Target: molybdopterin synthase sulfur carrier subunit from Actinomycetes (possibly one domain of it).

Target sequence: MVDVTGISVRYFAAAADAAGCTKETLDLPATADLGQVKDLLLAKYGPGMQQVLSVSAFLVDSELTRDLTRTAGAQVDVLPPFAGG

Starting nanobody, numbered sequentially along the chain: QVQLQESGGGLVQPGGSLRLSCAASGFTFSKAYLSWVRQAPGEGREWVSDILSSGDFTFYADSVKGRFTIARDNVKNTLYLLMDSLKSDDTAVYYCARIVFTDDFQTIEDMAHWGQGTQVTVSS

Predicted starting complex, target first:
Amino acid sequence: MVDVTGISVRYFAAAADAAGCTKETLDLPATADLGQVKDLLLAKYGPGMQQVLSVSAFLVDSELTRDLTRTAGAQVDVLPPFAGG
Amino acid sequence: QVQLQESGGGLVQPGGSLRLSCAASGFTFSKAYLSWVRQAPGEGREWVSDILSSGDFTFYADSVKGRFTIARDNVKNTLYLLMDSLKSDDTAVYYCARIVFTDDFQTIEDMAHWGQGTQVTVSS
């Protein structure tokens, strides 16, 4: 299961600063939902990340979503306000 | 009803410092998630810095980290950006923004109220 098949996460704007990196692979199967991704990020990075995630959306399969029941898939982007630009 | 008014911009030489202020009204300032965003001529808006509602957590774009400091005064309902070691690349209109949380946004920019901006010009 863990053989290079985790979830690739990209962090933008305040999320990148909160994580201290712009990209990493989480030890979760791609069948995990966004709620599980969020919970792992909160556990890993703590309350600064919690506050950032409270105003963020996720980009999954080119679709912006805040639905935590959505399956994450192989790649998730974390987009707080003003992430583009 | 929500009002955000930036001030403190001006013309400075490279290496100089400025303090921007954003006076706010029409919302509960102490619980707001606040941002500075800038826009250079002919470019899109660029995120600069965030301060969370508690004020314990601040975040910076890599381009300003170590040079700029975001702060808030919840008694005066004022957001600040302290800018040190200014460079010509910092020339822009600087906006303060209040993030508005809703689940029905079509774009991330629908999540914010904006000020009118203050011009910062760093002569090279």

All structures and effects on binding below were computed rather than measured, and are best read as plausible estimates.

## Mutant 1: Y33E and T107S

With Y33E in CDR1 and T107S in CDR3, the nanobody was predicted to bind more tightly than the starting design. E33 lay against target V55, as the tyrosine had, and position 107 had no lasting contact in either form. Elsewhere, binder L52 gained a contact with target V52, and binder F101 with target R66. A smaller residue at 33 may have let the surrounding loops settle closer, although neither edit was tested alone. Both were carried forward.

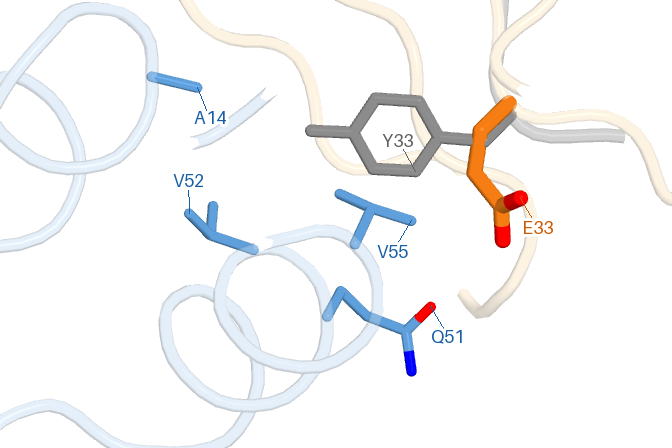
Y33E near target Q51, V52 and V55, with the old side chain in gray, the new one in orange and target residues in blue. Throughout, dashed lines are the polar contacts of just the one model drawn; the text goes by what most predictions agree on, which may be fewer bonds.

## Mutant 2: E33Y and T58I

The reversion E33Y, paired with T58I in CDR2, gave a far poorer predicted binder than the best design so far. E33 had rested on target V55 and T58 had grazed target D17, but the mutant could not be placed reliably on the target. This fit a preference for glutamate over a ring at 33, though losing the threonine hydroxyl could also have mattered.

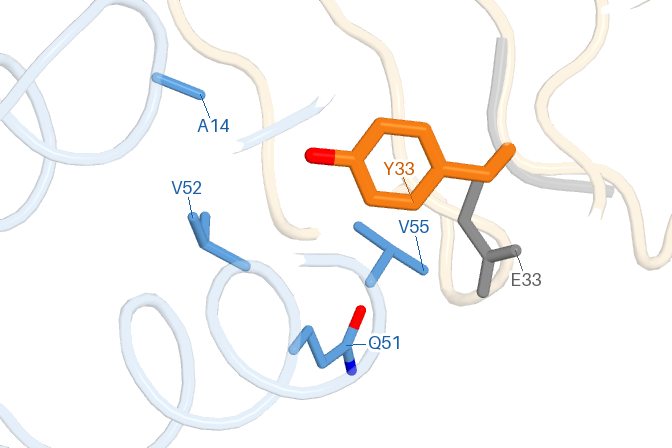
E33Y beside target A14, Q51, V52 and V55.

## Mutant 3: F57L and F101H

F57L in CDR2 and F101H in CDR3 sent computed binding sharply down. F57 had covered target P47, G48 and Q51, while F101 had spanned target V55, S56, A57 and R66. No dependable complex emerged after the edits. Glycine leaves a helix backbone exposed, which may suit a flat ring better than a branched leucine, and histidine is smaller and more polar than phenylalanine. Either change could have caused the loss.

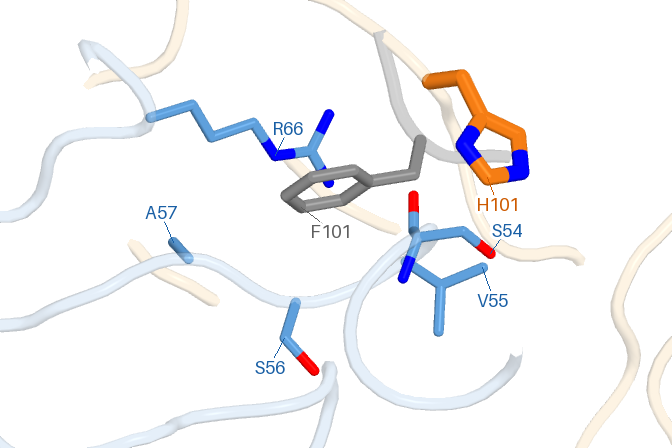
F101H with target V55, S56, A57 and R66.

## Mutant 4: S54T and F105D

The mutant carrying S54T in CDR2 and F105D in CDR3 was expected to be a much weaker binder. S54 had only brushed target Q51, whereas F105 had lain against target A57, L64 and R66. The new binding mode was uncertain. Aspartate might in principle pair with the arginine, but it offers little to alanine and leucine, so the missing ring seemed the likelier cause.

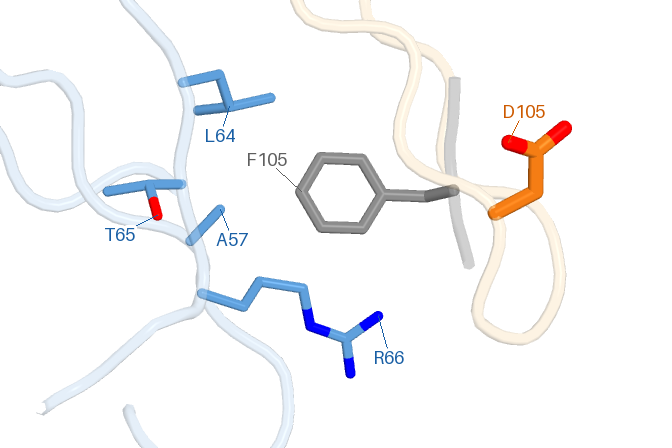
F105D with target A57, L64, T65 and R66.

## Mutant 5: S54R and F105P

At the same positions, S54R and F105P were together predicted to be strongly deleterious. There was no trustworthy structure from which to read new contacts. Proline probably could not cover target A57, L64 and R66 as the ring had, and it also restricts the loop backbone. A long, positively charged arginine near target Q51 may have added to the cost.

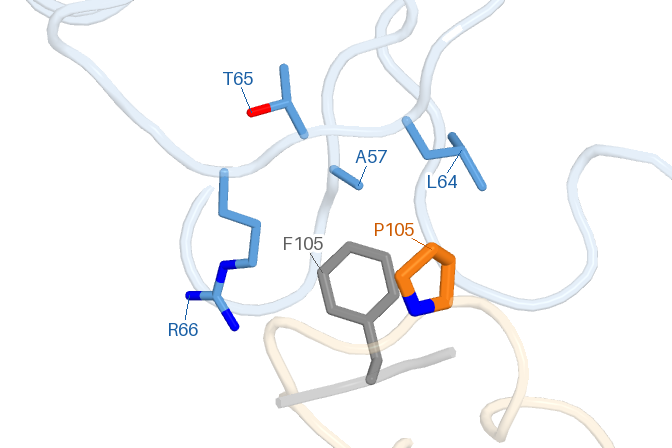
F105P near target A57, L64 and R66, with the mutant superimposed on the earlier design's pose.

## Mutant 6: F105Y

With the single edit F105Y, the nanobody was predicted to bind far more weakly. Adding just a hydroxyl to the ring that had met target A57, L64 and R66 left the binder without a well-defined placement. That patch may have had little room for the extra atom, or no partner for a buried polar group.

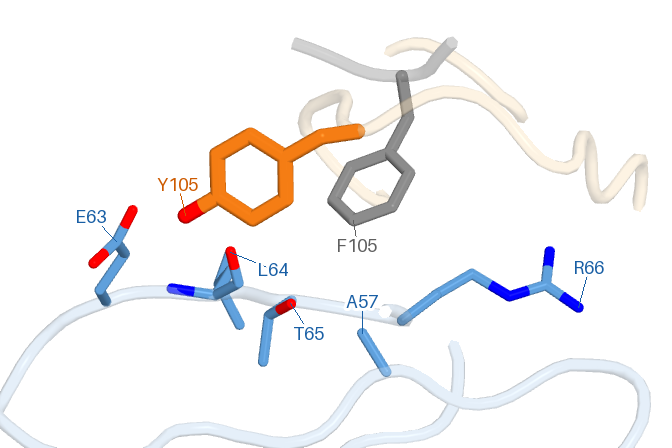
F105Y near target A57, L64 and R66, with the mutant overlaid on the earlier design's pose.

## Mutant 7: I99M and A112M

Two CDR3 edits, I99M and A112M, brought computed binding down steeply. I99 had sat against target V55 and P81, and A112 against target F82, while the mutant's contacts could not be assigned with confidence. Methionine kept both sites hydrophobic, so shape was the more plausible problem: it is more flexible than isoleucine and much larger than alanine.

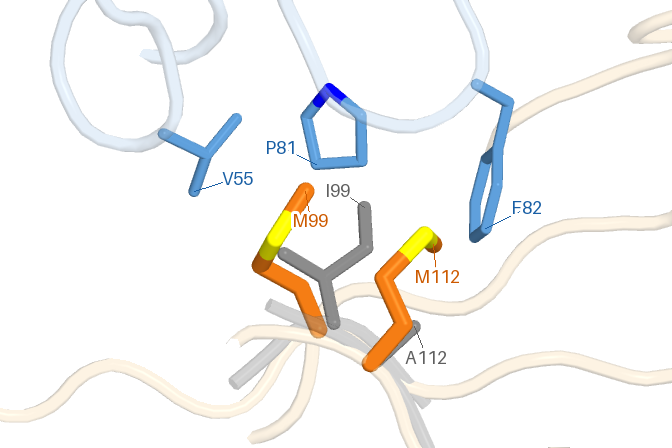
I99M and A112M near target V55, P81 and F82, with the mutant placed on the earlier design's pose.

## Mutant 8: F101V and F105S

Combining F101V with F105S produced a much poorer predicted binder. Between them, the two rings had covered target V55, S56, A57, L64 and R66, and without them no convincing complex was found. Valine and serine were presumably too short to reach across this surface, though their separate costs were unknown.

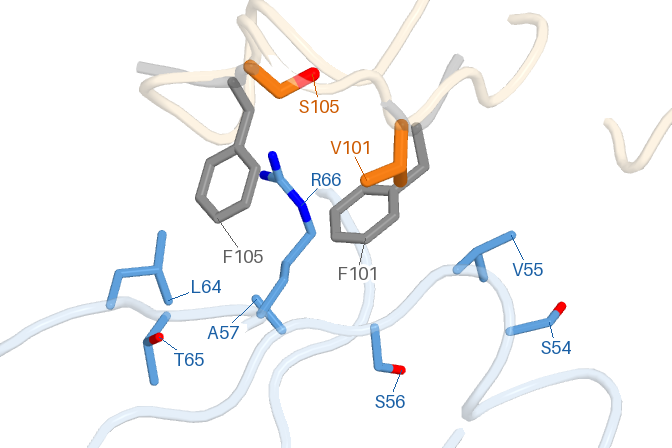
F101V and F105S with target V55, S56, A57, L64 and R66.

## Mutant 9: F57W and F105Y

The pair F57W and F105Y was expected to make a weaker binder than the best design so far, which was still mutant 1. W57 kept the contacts with target P47, G48 and Q51. Y105 stayed against target R66 but left A57 and L64, and binder D103 lost its salt bridge to R66. This supported the idea that the hydroxyl suited the nonpolar patch poorly. The drop was smaller than with F105Y alone, so tryptophan seemed to compensate in part, but it was never tried alongside F105.

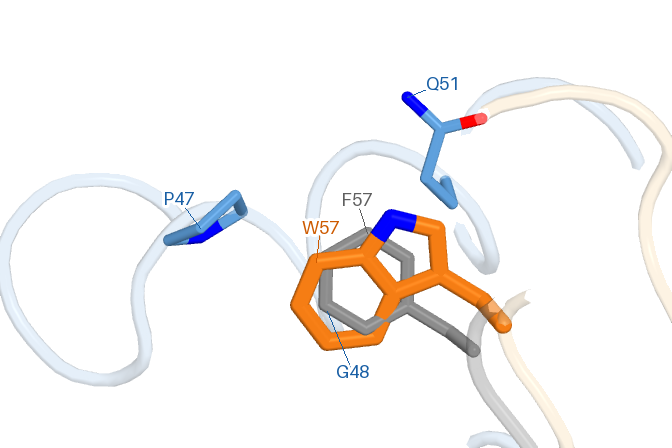
F57W with target P47, G48 and Q51.

## Mutant 10: D56S and T102D

D56S in CDR2 and T102D in CDR3 were jointly predicted to be highly deleterious. Neither original residue had a persistent contact with the target, and the mutant's placement was unreliable, so the contacts did not explain the result. Moving a negative charge from one loop to another may have altered their conformations.

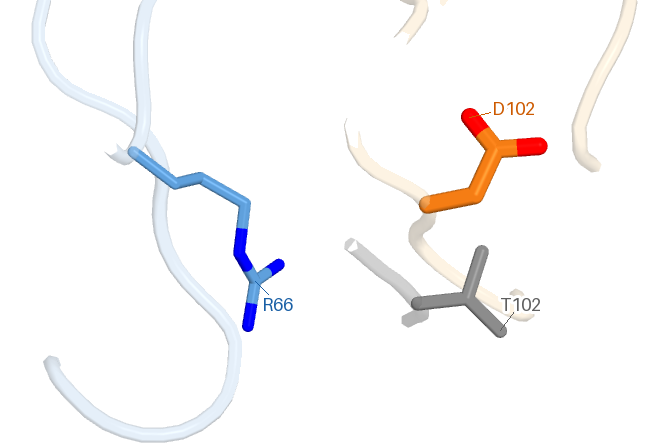
T102D and target R66.

## Mutant 11: E33W and S53G

After E33W in CDR1 and S53G in CDR2, computed binding went far down. E33 had touched target V55 and S53 had skimmed target Q51, but no clear binding mode remained. Tryptophan may have been too bulky beside the target helix, in keeping with the earlier results for tyrosine at 33. Any effect of the glycine could not be separated out.

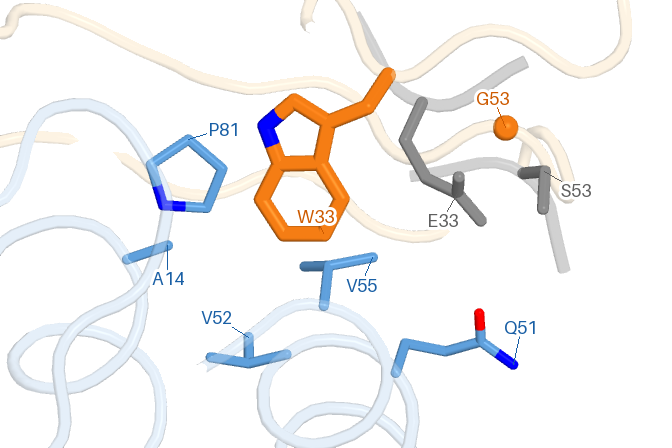
E33W and S53G with target Q51, V52, V55 and P81.

## Mutant 12: S54E

S54E alone was predicted to be beneficial. Where serine had hardly reached target Q51, the longer glutamate lay against it. Binder D103 lost its salt bridge to target R66, so that pair was apparently dispensable here. The added reach toward an exposed polar side chain was a reasonable explanation for the gain, and this mutant became the best design so far.

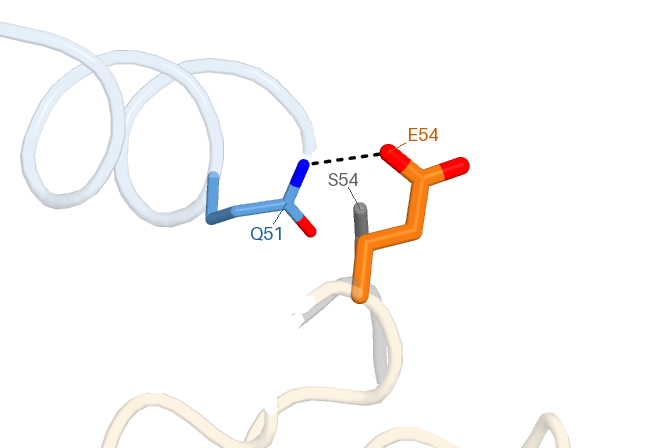
S54E and target Q51.

## Mutant 13: S53G and E109D

Adding S53G and the CDR3 edit E109D gave a better predicted binder than mutant 12. G53 remained only marginally in touch with target Q51, and D109 gave up the faint contact that glutamate had made with target F82. The contacts did not account for the gain, which might have come from loop shape. Since glycine was tolerated here, E33W became the stronger suspect in mutant 11. Both edits were carried forward.

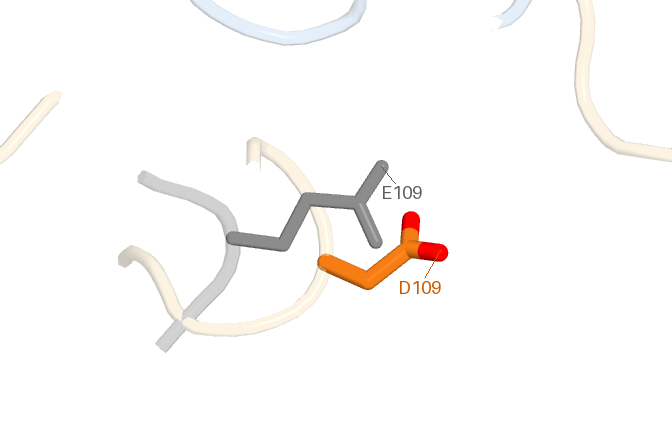
E109D, with the old binder superimposed on the new pose and no target residue near enough to draw.

## Mutant 14: F57Y and M111G

With F57Y and the CDR3 edit M111G, the design was predicted to bind much more weakly than mutant 13. Y57 kept target Q51 but lost P47 and G48, the light touch of M111 on target P81 disappeared, and the binder shifted on the target. Either the new hydroxyl or a CDR3 loosened by glycine could have driven that movement.

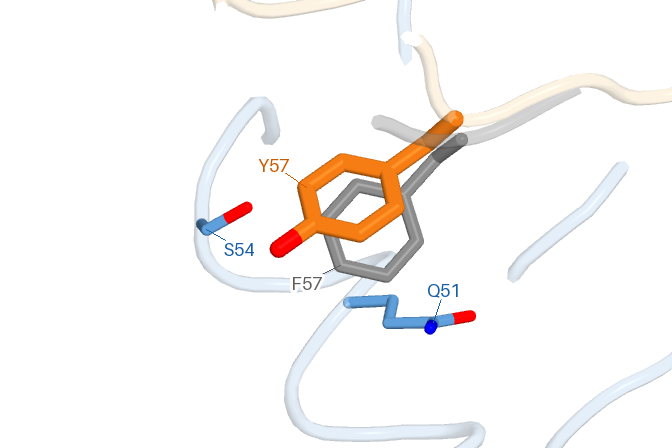
F57Y near target Q51 and S54, with the old binder overlaid on the new pose.

## Mutant 15: L52Y

The lone CDR2 edit L52Y lowered computed binding by a large margin. Leucine had fitted against target Q51 and V52, and tyrosine kept both while also reaching V55. Touching more of the target was therefore no guarantee of improvement. The larger ring may have crowded the helix or buried its hydroxyl among the valines, though the contacts alone did not show why it fared so poorly.

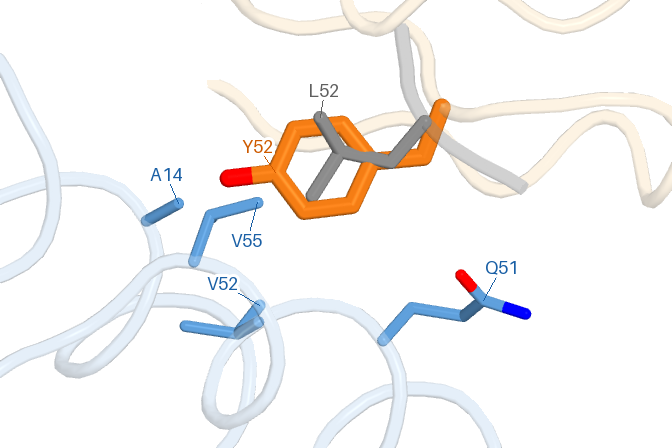
L52Y with target A14, Q51, V52 and V55.

## Mutant 16: G53E and F57Y

G53E together with F57Y was expected to yield a far weaker binder. E53 grazed target Q51 just as glycine had, and Y57 retained target P47, G48 and Q51. Binder E33 and A112 even gained firmer contacts with target V55 and F82, respectively, so the contacts offered no explanation. The tyrosine shared with mutant 14 hinted at a penalty for a hydroxyl at 57, but G53E could also have been responsible.

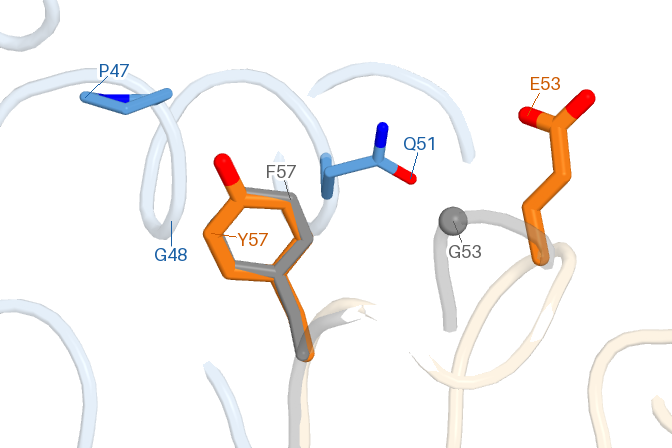
F57Y and G53E with target P47, G48 and Q51.

## Mutant 17: E33W and F57Y

E33W combined with F57Y made a much poorer predicted binder. In the best design so far, E33 only brushed target Q51 and V55, whereas W33 pressed against V52 and V55. Binder L52 lost target V52, and binder I99 traded target V55 for F82. Y57 kept the same partners as phenylalanine. Tryptophan thus appeared to displace its neighbors from the two valines, although its share of the loss could not be told apart from that of F57Y.

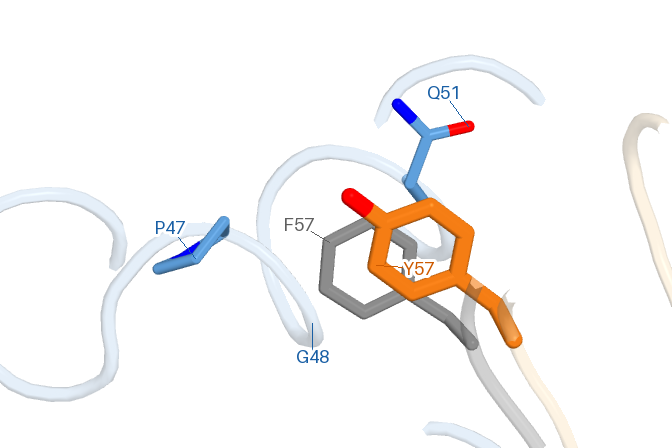
F57Y beside target P47, G48 and Q51.

## The final design

Mutant 13 was the best overall, carrying Y33E, S53G, S54E, T107S and E109D. It was predicted to bind far more tightly than the starting nanobody, with moderate confidence in the modelled interface.

Final sequence: QVQLQESGGGLVQPGGSLRLSCAASGFTFSKAELSWVRQAPGEGREWVSDILGEGDFTFYADSVKGRFTIARDNVKNTLYLLMDSLKSDDTAVYYCARIVFTDDFQSIDDMAHWGQGTQVTVSS

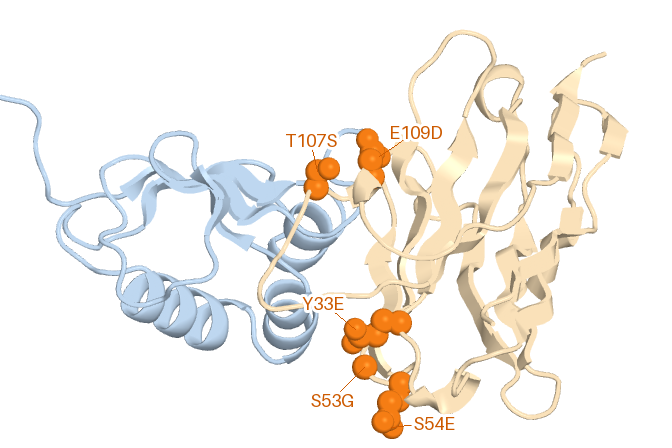
The whole final complex, with the target in pale blue, the binder in pale orange and side chains that differ from the start as orange spheres.

## What the predictions favored

The predictions favored phenylalanine at three binder positions: F57 over target P47, G48 and Q51; F101 on target V55, S56 and R66; and F105 on target A57, L64 and R66. Branched aliphatic residues filled in between, with L52 against target Q51 and V52, and I99 against target V55 and P81. Single edits supported the choices at 52 and 105, while the others rested on paired edits.

Another part of the modelled interface was never edited, so its preferences remained untested. Binder V37, W47 and W114 surrounded target F82, and W47 also met target A13 and A14. Binder F59 lay across target A14, D17, A18, G48 and V52. Target D17 formed a backbone hydrogen bond with binder Y60 and a salt bridge with binder K65.

Predicted gains came from edits around these main contacts. Glutamate at 54, long enough to lie against target Q51, was the only edit to improve the best design so far on its own. E33, G53, S107 and D109 were favored as members of pairs.

The predictions argued against tyrosine at 52 or 105 and, less directly, against bulky rings at 33, leucine or tyrosine at 57, smaller residues at 101 or 105, methionines at 99 and 112 together, and D56S with T102D. They favored keeping the hydrophobic contacts at their existing size and free of added hydroxyls, while adjusting the polar residues around them.